# Side-chain changes in a minibinder against a thioredoxin-like fold protein

The target is a thioredoxin-like fold domain-containing protein from Desulfovibrionaceae.

Target sequence: METLQIIILDPNTNNAQHAATRLRTLLKKKDLSAFVQEVTCYLEISRQGLNGKTPVIAVNGKNFQCKNLSFELLEQFAQWLASNIND

Starting binder sequence: STLKEIKSVAKKFKGSDVAEFIINMVEGAMNPGSAVAFSAKDVASFTLNFVKINKGLDPVKLRELKRLAKELLAES

Here is the predicted structure of the unmutated complex.
Amino acid sequence: METLQIIILDPNTNNAQHAATRLRTLLKKKDLSAFVQEVTCYLEISRQGLNGKTPVIAVNGKNFQCKNLSFELLEQFAQWLASNIND
Amino acid sequence: STLKEIKSVAKKFKGSDVAEFIINMVEGAMNPGSAVAFSAKDVASFTLNFVKINKGLDPVKLRELKRLAKELLAES
């Protein structure tokens, strides 16, 4: 079980920062080792083919498109990650 | 398809950001060349987790989602 590489891609810097902080806390509570980064640069988001698809949570390079980064979503996403790793 | 059926049931949970996320995962699973592609197994496991957490929602729709997610796992 290596450290999860998580990137939150959202050009709205406040949204990305709040979601990353929240996700770090949730993953720590689940005893998941994770490195969470933010990518807010429009050119980089577009280079990844994600223009118009943000916000995105990328986990080890797999892109999960979201409608928004609500606490409800982040909580259930973290729980899902924890369940999949323990299985 | 089982994926389309999951999308159809998930659409019935109005106002749920998490149900919308399931819809997005289904669309990604049906479009494997996209930047947001997913496996059917990911859709199924996330959907089962949703059913487990959201027991206070419509039990008929949740039971249907659970059945479909299990069917999708058996297929994948």
């Amino acid at each position: 079980m290596e450290t999860l590489q998580i990137i939150i891609l959202d050009p709205n810097t406040n949204n990305a920062q709040h979601a990353a902080t929240r996700l770090r806390t949730l993953l720590k509570k689940k005893d998941l080792s994770a490195f969470v980064q933010e990518v807010t640069c429009y050119l980089e988001i577009s280079r990844q083919g994600l223009n118009g698809k943000t916000p995105v949570i990328a986990v080890n390079g797999k892109n999960f498109q979201c409608k928004n980064l609500s606490f409800e979503l982040l909580e259930q996403f973290a729980q899902w990650l924890a369940s999949n790793i323990n299985d | 398809s089982t994926l389309k059926e999951i999308k159809s049931v998930a659409k019935k949970f109005k106002g749920s950001d998490v149900a919308e996320f399931i819809i997005n995962m289904v669309e990604g699973a049906m479009n494997p060349g996209s930047a947001v592609a997913f496996s059917a197994k990911d859709v199924a496991s996330f959907t089962l987790n949703f059913v487990k957490i959201n027991k206070g929602l419509d039990p008929v729709k949740l039971r249907e989602l659970k059945r479909l997610a299990k069917e999708l796992l058996a297929e994948s």

Nothing here rests on measurement; every structure and every effect on binding is a computed prediction.

## Round 1: Ser45His

Ser45His appears, in the prediction, to impair binding to the target. Ser45, in helix 3 of the binder, forms a hydrogen bond with target Trp80. The larger histidine gives up that bond and instead lies against target Asn84 and bonds to it, while binder Phe38 loses contact with target Lys62. A small polar group directed at the tryptophan seems to suit this site better, and the parent sequence keeps serine.

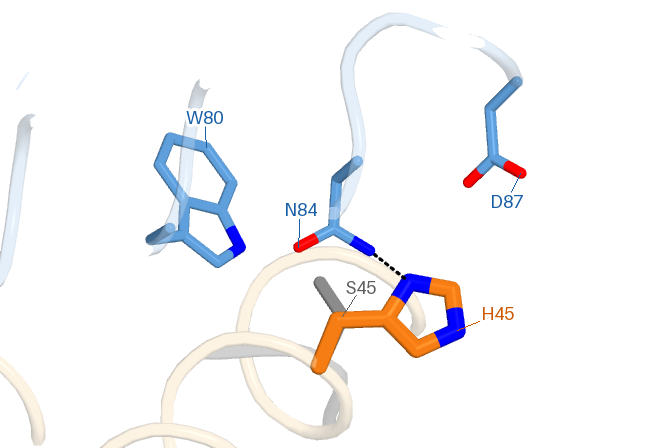
Ser45His beside target Trp80, Asn84 and Asp87, with the old side chain in gray, the new one in orange and target residues in blue. Dashes in these pictures mark polar contacts in a single prediction; only those that persist from model to model count as bonds in the text.

## Round 2: Phe21Tyr

For Phe21Tyr, predicted affinity shows a steep decline from the parent sequence. Phe21, in binder helix 2, sits among target Phe64, Gln65, Cys66, Leu73 and Phe77. Tyrosine touches the same residues, but binder Asn24 loses its hydrogen bond to the backbone of target Gln65, and binder Phe38 parts from target Lys62. The added hydroxyl is probably hard to accommodate in this largely nonpolar pocket. The change is dropped.

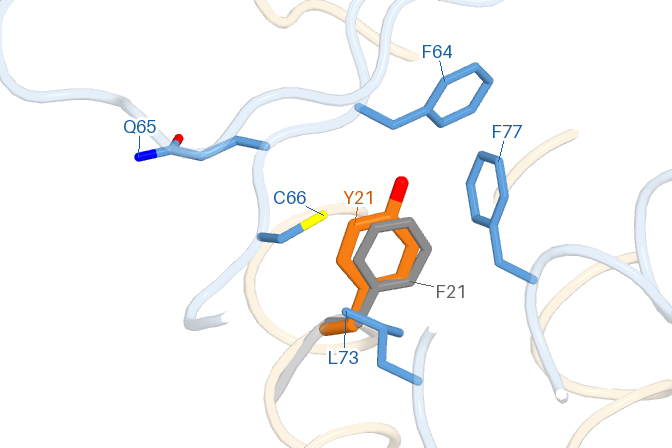
Phe21Tyr among target Phe64, Gln65, Cys66, Leu73 and Phe77.

## Round 3: Phe21Leu

The Phe21Leu variant, set against the parent sequence, is predicted to be a stronger binder. Leucine still meets target Phe64, Cys66 and Leu73, though it no longer reaches Gln65 or Phe77, and binder Phe38 again loses target Lys62. Lost contacts alone cannot explain a gain. A plausible reading is that the pocket is crowded by an aromatic ring and accepts a smaller hydrophobic side chain with less strain. Leu21 enters the parent sequence.

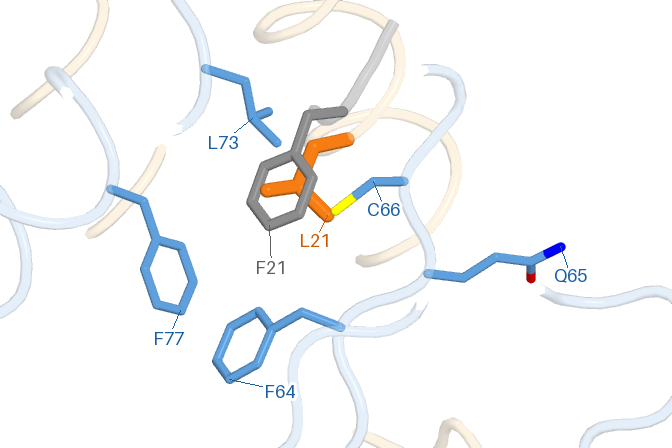
Phe21Leu with target Phe64, Gln65, Cys66, Leu73 and Phe77.

## Round 4: Phe50Leu

The Phe50Leu variant's affinity is expected to sink below that of the parent sequence. Phe50, in binder helix 3, only grazes target Gln76, whereas leucine rests against it. The closer contact does not account for the decline, which may instead involve how this side chain fits within the binder. Phe50 stays.

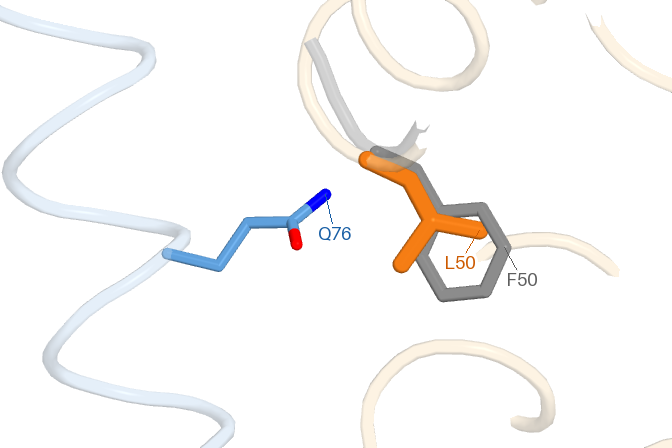
Phe50Leu next to target Gln76.

## Round 5: Phe38Trp

When Phe38Trp is introduced, the modelled complex is weaker. Phe38 extends from a binder loop onto Asn63 and Phe64 in a strand of the target. Tryptophan makes no consistent contact with the target at all. Its double ring is probably too bulky to settle against the strand, so the extra hydrophobic surface goes unused. The change is not kept.

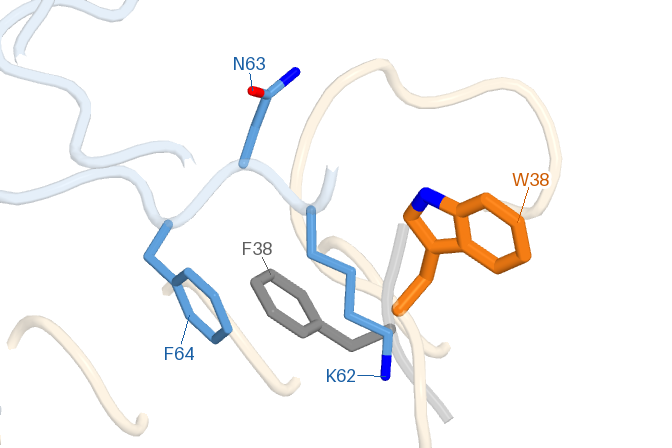
Phe38Trp near target Lys62, Asn63 and Phe64.

## Round 6: Phe50Trp

If the binder takes on Phe50Trp, its engagement with the target is predicted to be impaired. Tryptophan turns a marginal contact with target Gln76 into a hydrogen bond, and binder Leu21, Ala35 and Phe38 gain contacts with target Phe77, Gly49 and Lys62, respectively.

Against this, binder Ser45 loses its hydrogen bond to target Trp80, and binder Asn49 and Asn54 lose theirs to target Gln76. The large ring seems to win its own bond at the expense of the polar network along helix 3. The parent sequence is unchanged.

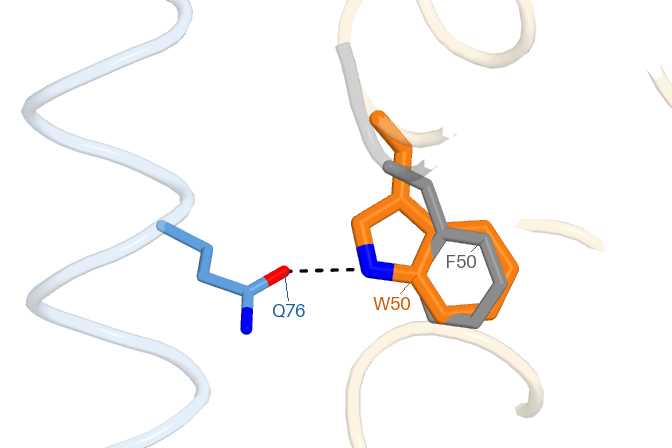
Phe50Trp next to target Gln76.

## Round 7: Asp17Asn

Asp17Asn appears to impair predicted binding severely. Asp17, in binder helix 2, forms hydrogen bonds with Asn68 and Ser70 in a target loop and lies against target Asn68 and Leu73. It is also close to the negative charge of target Glu72.

Asparagine removes that repulsion, but retains only the hydrogen bond to Asn68. A carboxylate is a stronger hydrogen bond acceptor than an amide, and its hold on the loop probably outweighs the cost of a like charge nearby. Asp17 is retained.

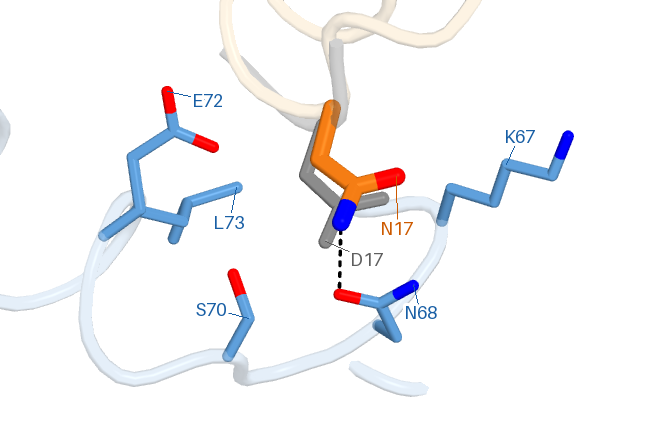
Asp17Asn with target Lys67, Asn68, Ser70, Glu72 and Leu73.

## Round 8: Ser16Asn

For Ser16Asn, computed affinity shows an improvement over the parent sequence. Position 16 lies in a binder loop, and either side chain only brushes target Glu72. The differences arise elsewhere: binder Asp17 is no longer close to Glu72, and binder Phe38 regains target Lys62. The benefit may therefore be indirect, through a small shift that eases charge repulsion while leaving the aspartate bonded to the target. Asn16 joins Leu21 in the parent sequence.

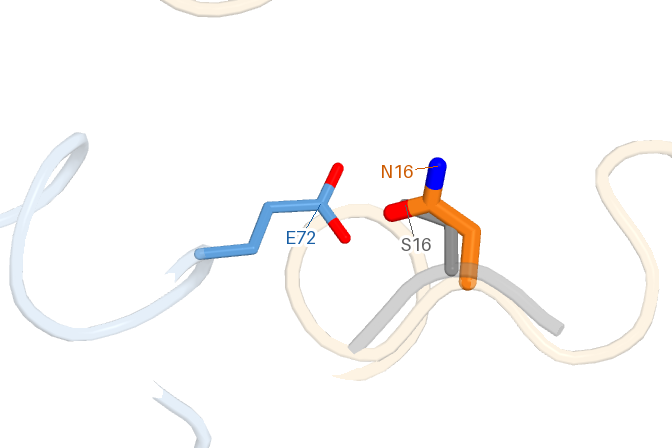
Ser16Asn near target Glu72.

## Round 9: Asp17Asn

The Asp17Asn variant, set against a parent sequence that now carries Asn16, is predicted to be a weaker binder. This time asparagine keeps the hydrogen bonds to target Asn68 and Ser70 and the contact with Leu73. It adds a bond to the Asn68 backbone, although it no longer nestles against that residue. Since the hydrogen bonds survive and the variant still falls behind, the charge of aspartate may itself matter. The change is again set aside.

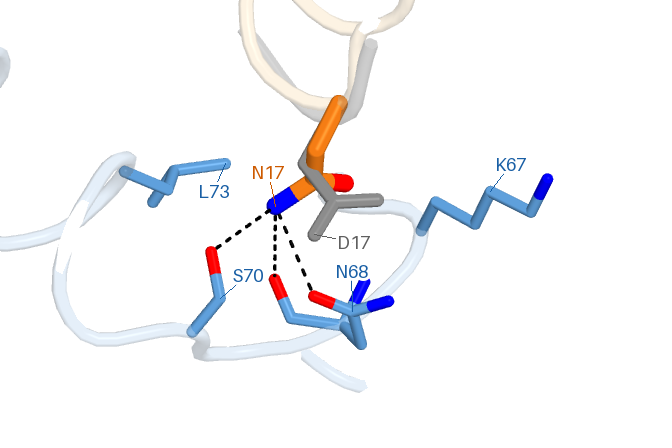
Asp17Asn with target Lys67, Asn68, Ser70 and Leu73.

## Round 10: Met25Val

The Met25Val variant's affinity is expected to fall far below that of the parent sequence. Met25 reaches from binder helix 2 to target Phe64, which the shorter valine scarcely touches. Binder Leu21 also trades target Cys66 for Phe77, and binder Asn49 loses its bond to the backbone of target Gln76. The site probably needs methionine's length and flexibility, and a β-branched residue is also less favorable in a helix. Met25 stays.

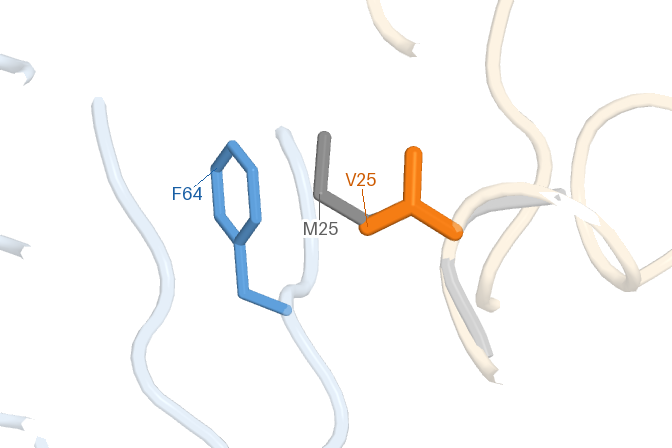
Met25Val beside target Phe64.

## Round 11: Phe50Ile

When Phe50Ile is introduced, the modelled complex is about as tight as before. Like phenylalanine, isoleucine makes only glancing contact with target Gln76. Binder Asn16 gains a hydrogen bond to target Glu72, binder Val36 meets target Lys53, and binder Leu21 moves from target Cys66 to Phe77. Meanwhile, binder Ser45 and Asn49 lose their bonds to target Trp80 and Gln76.

These gains and losses may cancel, though it remains unclear why isoleucine is tolerated where leucine is not. The parent sequence keeps Phe50.

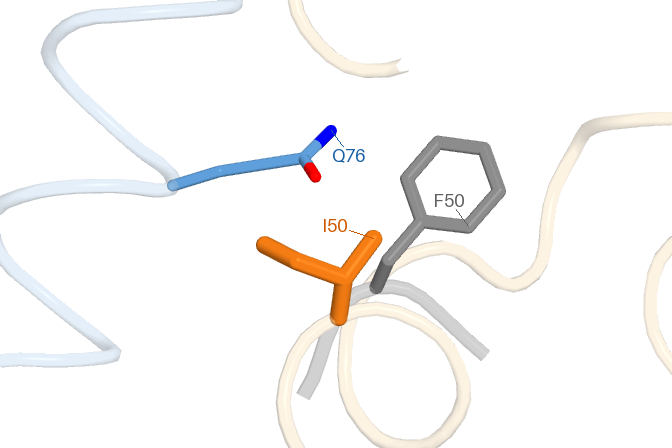
Phe50Ile next to target Gln76.

## Round 12: Phe46Tyr

If the binder takes on Phe46Tyr, its engagement with the target is predicted to be greatly impaired. Phe46, in binder helix 3, lies against Phe77 and Trp80 on a target helix. Tyrosine keeps Trp80 but loses Phe77, while binder Leu21 shifts from target Cys66 to Phe77. Burying a hydroxyl without a partner is costly, which may be why tyrosine fits this aromatic cluster so poorly. The change is dropped.

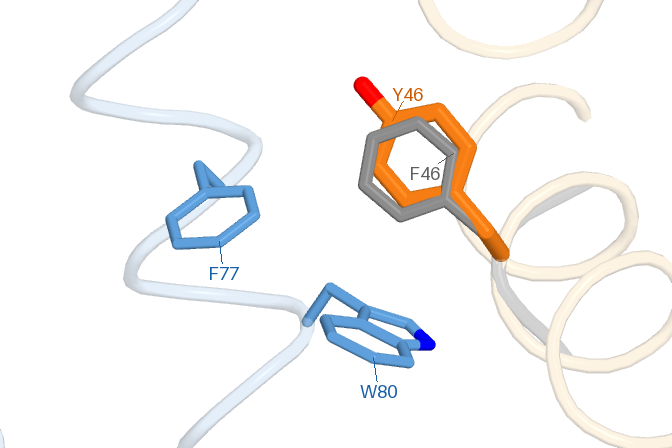
Phe46Tyr with target Phe77 and Trp80.

## Round 13: Asp17Leu

Asp17Leu appears to weaken modelled binding sharply. Leucine touches target Lys67 and Asn68, but its side chain cannot form the hydrogen bonds to Asn68 and Ser70. The disturbance spreads: binder Leu21 loses target Phe64 and Leu73, and binder Asn49 loses its bond to the backbone of target Gln76. This suggests that the aspartate also helps to seat the neighboring hydrophobic residues. Asp17 remains.

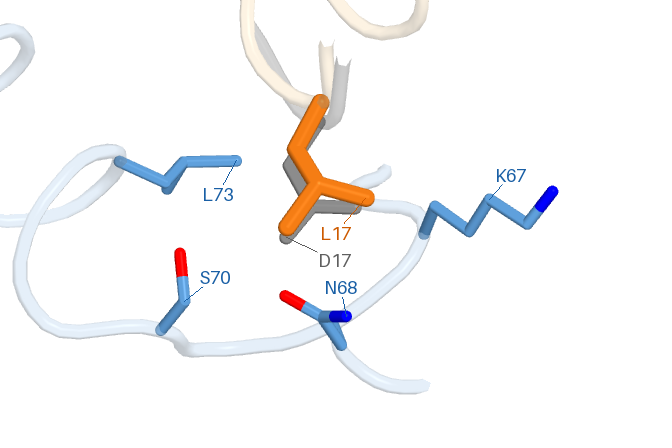
Asp17Leu with target Lys67, Asn68, Ser70 and Leu73.

## Round 14: Glu20Asp

For Glu20Asp, predicted affinity shows no clear departure from the parent sequence. Glu20, in binder helix 2, lies alongside target Lys67, and the shorter aspartate does the same. Neither forms a salt bridge with it, and side-chain length seems to matter little here. Glu20 is kept.

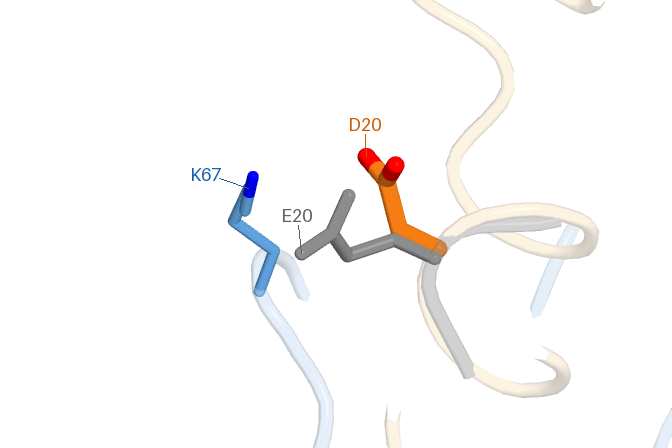
Glu20Asp beside target Lys67.

## Round 15: Phe38Gln

The Phe38Gln variant, set against the parent sequence, is computed to be a stronger binder. Phenylalanine covers target Lys62, Asn63 and Phe64. Glutamine stays against Lys62 and Phe64 and forms a hydrogen bond to the Asn63 backbone. Nearby, binder Val36 gains target Lys53 and Gln65, while binder Leu21 exchanges target Cys66 for Phe77.

A slender, flexible side chain may let the binder loop settle better along the target strand, and this round cannot separate that effect from the new hydrogen bond. Gln38 is carried forward with Asn16 and Leu21.

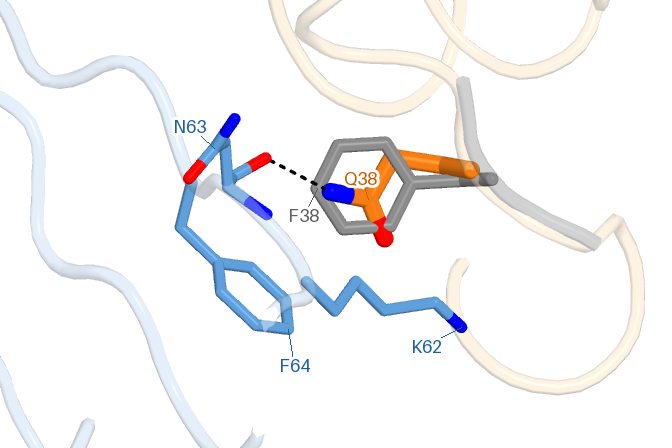
Phe38Gln with target Lys62, Asn63 and Phe64.

## Round 16: Ser39Trp

The Ser39Trp variant's affinity is expected to drop below that of the parent sequence. Ser39, in the same binder loop, hardly reaches target Lys62, whereas tryptophan lies against Lys62 and Phe64. However, the backbone of binder Ala35 loses its hydrogen bond to target Asn63, and binder Val36 and Val18 lose target Lys53 and Glu72, respectively. The added bulk probably displaces a loop that is already well placed. Ser39 stays.

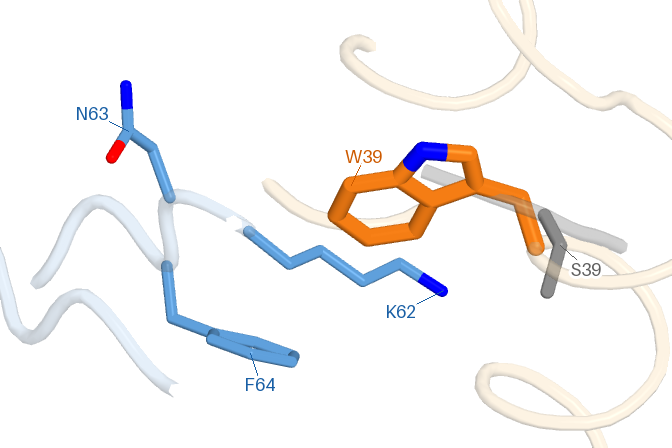
Ser39Trp near target Lys62, Asn63 and Phe64.

## Round 17: Asp42Ser

When Asp42Ser is introduced, the predicted strength of the complex is essentially no different. Asp42, in binder helix 3, forms a salt bridge with target Lys62 and touches target Trp80. Serine replaces these with hydrogen bonds to target Lys62 and Asp87, while binder Val18 and Gln38 lose contact with target Glu72 and Lys62, respectively. The new bonds seem to compensate, so the salt bridge looks replaceable. With no gain, the parent sequence keeps Asp42.

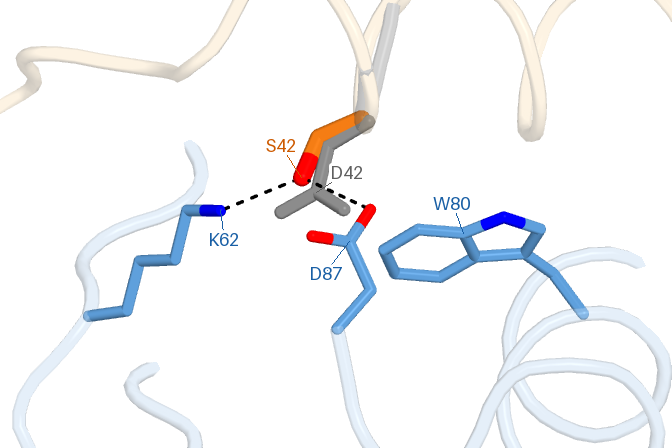
Asp42Ser with target Lys62, Trp80 and Asp87.

## Round 18: Glu20Arg

If the binder takes on Glu20Arg, its engagement with the target is expected to be preserved. Arginine lies against target Lys67 just as glutamate does. Reversing the charge beside a lysine should be costly if charge pairing were important, so this contact probably depends little on it. Glu20 remains.

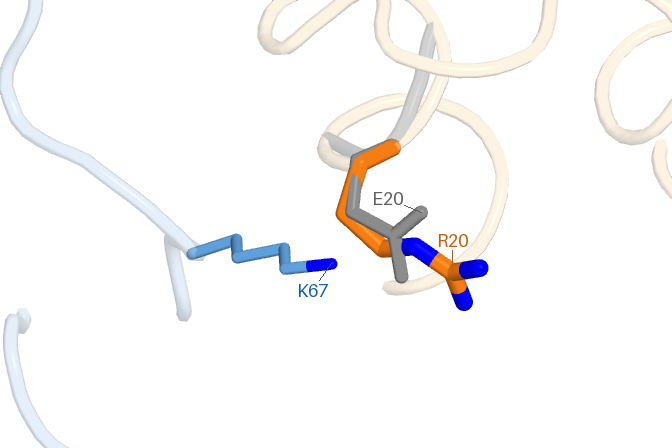
Glu20Arg beside target Lys67.

## Round 19: Gln38Met

Gln38Met appears to have little or no effect on predicted binding. Methionine keeps the contacts with target Lys62 and Phe64 but lacks the hydrogen bond to the Asn63 backbone. Binder Leu21 regains target Cys66, while binder Val18 and Val36 lose target Glu72 and Gln65, respectively. The tie suggests that the flexible, unbranched shape shared by these side chains counts for more than glutamine's hydrogen bond. Gln38 is retained.

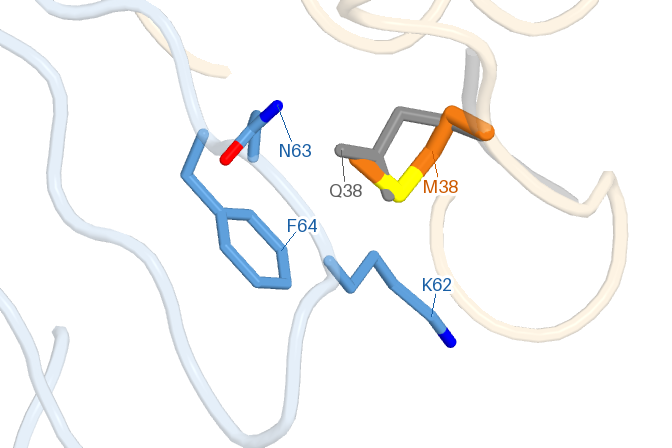
Gln38Met with target Lys62, Asn63 and Phe64.

## The resulting design

The best design overall is Ser16Asn/Phe21Leu/Phe38Gln. It is predicted to bind far better than the starting sequence, and its interface is modelled with confidence.

Final binder sequence: STLKEIKSVAKKFKGNDVAELIINMVEGAMNPGSAVAQSAKDVASFTLNFVKINKGLDPVKLRELKRLAKELLAES

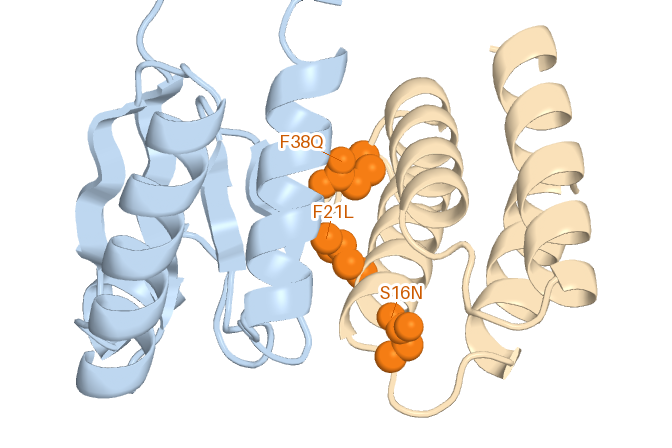
The whole final complex, with the target in pale blue, the binder in pale orange and the side chains of Ser16Asn/Phe21Leu/Phe38Gln as orange spheres.

## What the target wants from a binder

The predictions favor a closely fitted nonpolar center over target Phe64, Leu73, Phe77 and Trp80. On the binder, this means leucine in preference to an aromatic ring at position 21, the long side chain of methionine at 25 and phenylalanine at 46. Tyrosine at 21 or 46 and valine at 25 carry large predicted penalties.

Around that center, the predictions favor specific polar partners. Binder Asp17 holds target Asn68 and Ser70, and neither asparagine nor leucine can stand in for it. Asparagine is preferred to serine at binder position 16, and serine to histidine at 45, facing target Trp80. Binder Asn24, Ala35, Asn49 and Asn54 supply further hydrogen bonds that look worth preserving, although none of these positions is varied directly.

Along the target strand from Lys62 to Phe64, the favored residue at binder position 38 is slender and flexible, such as glutamine or methionine. Tryptophan is best avoided at binder positions 38, 39 and 50, as is leucine at 50. There is more freedom at binder position 20, which accepts either charge, and at 42, where serine can replace aspartate. Throughout, a new contact is no guarantee of better predicted binding, especially when it costs hydrogen bonds already in place.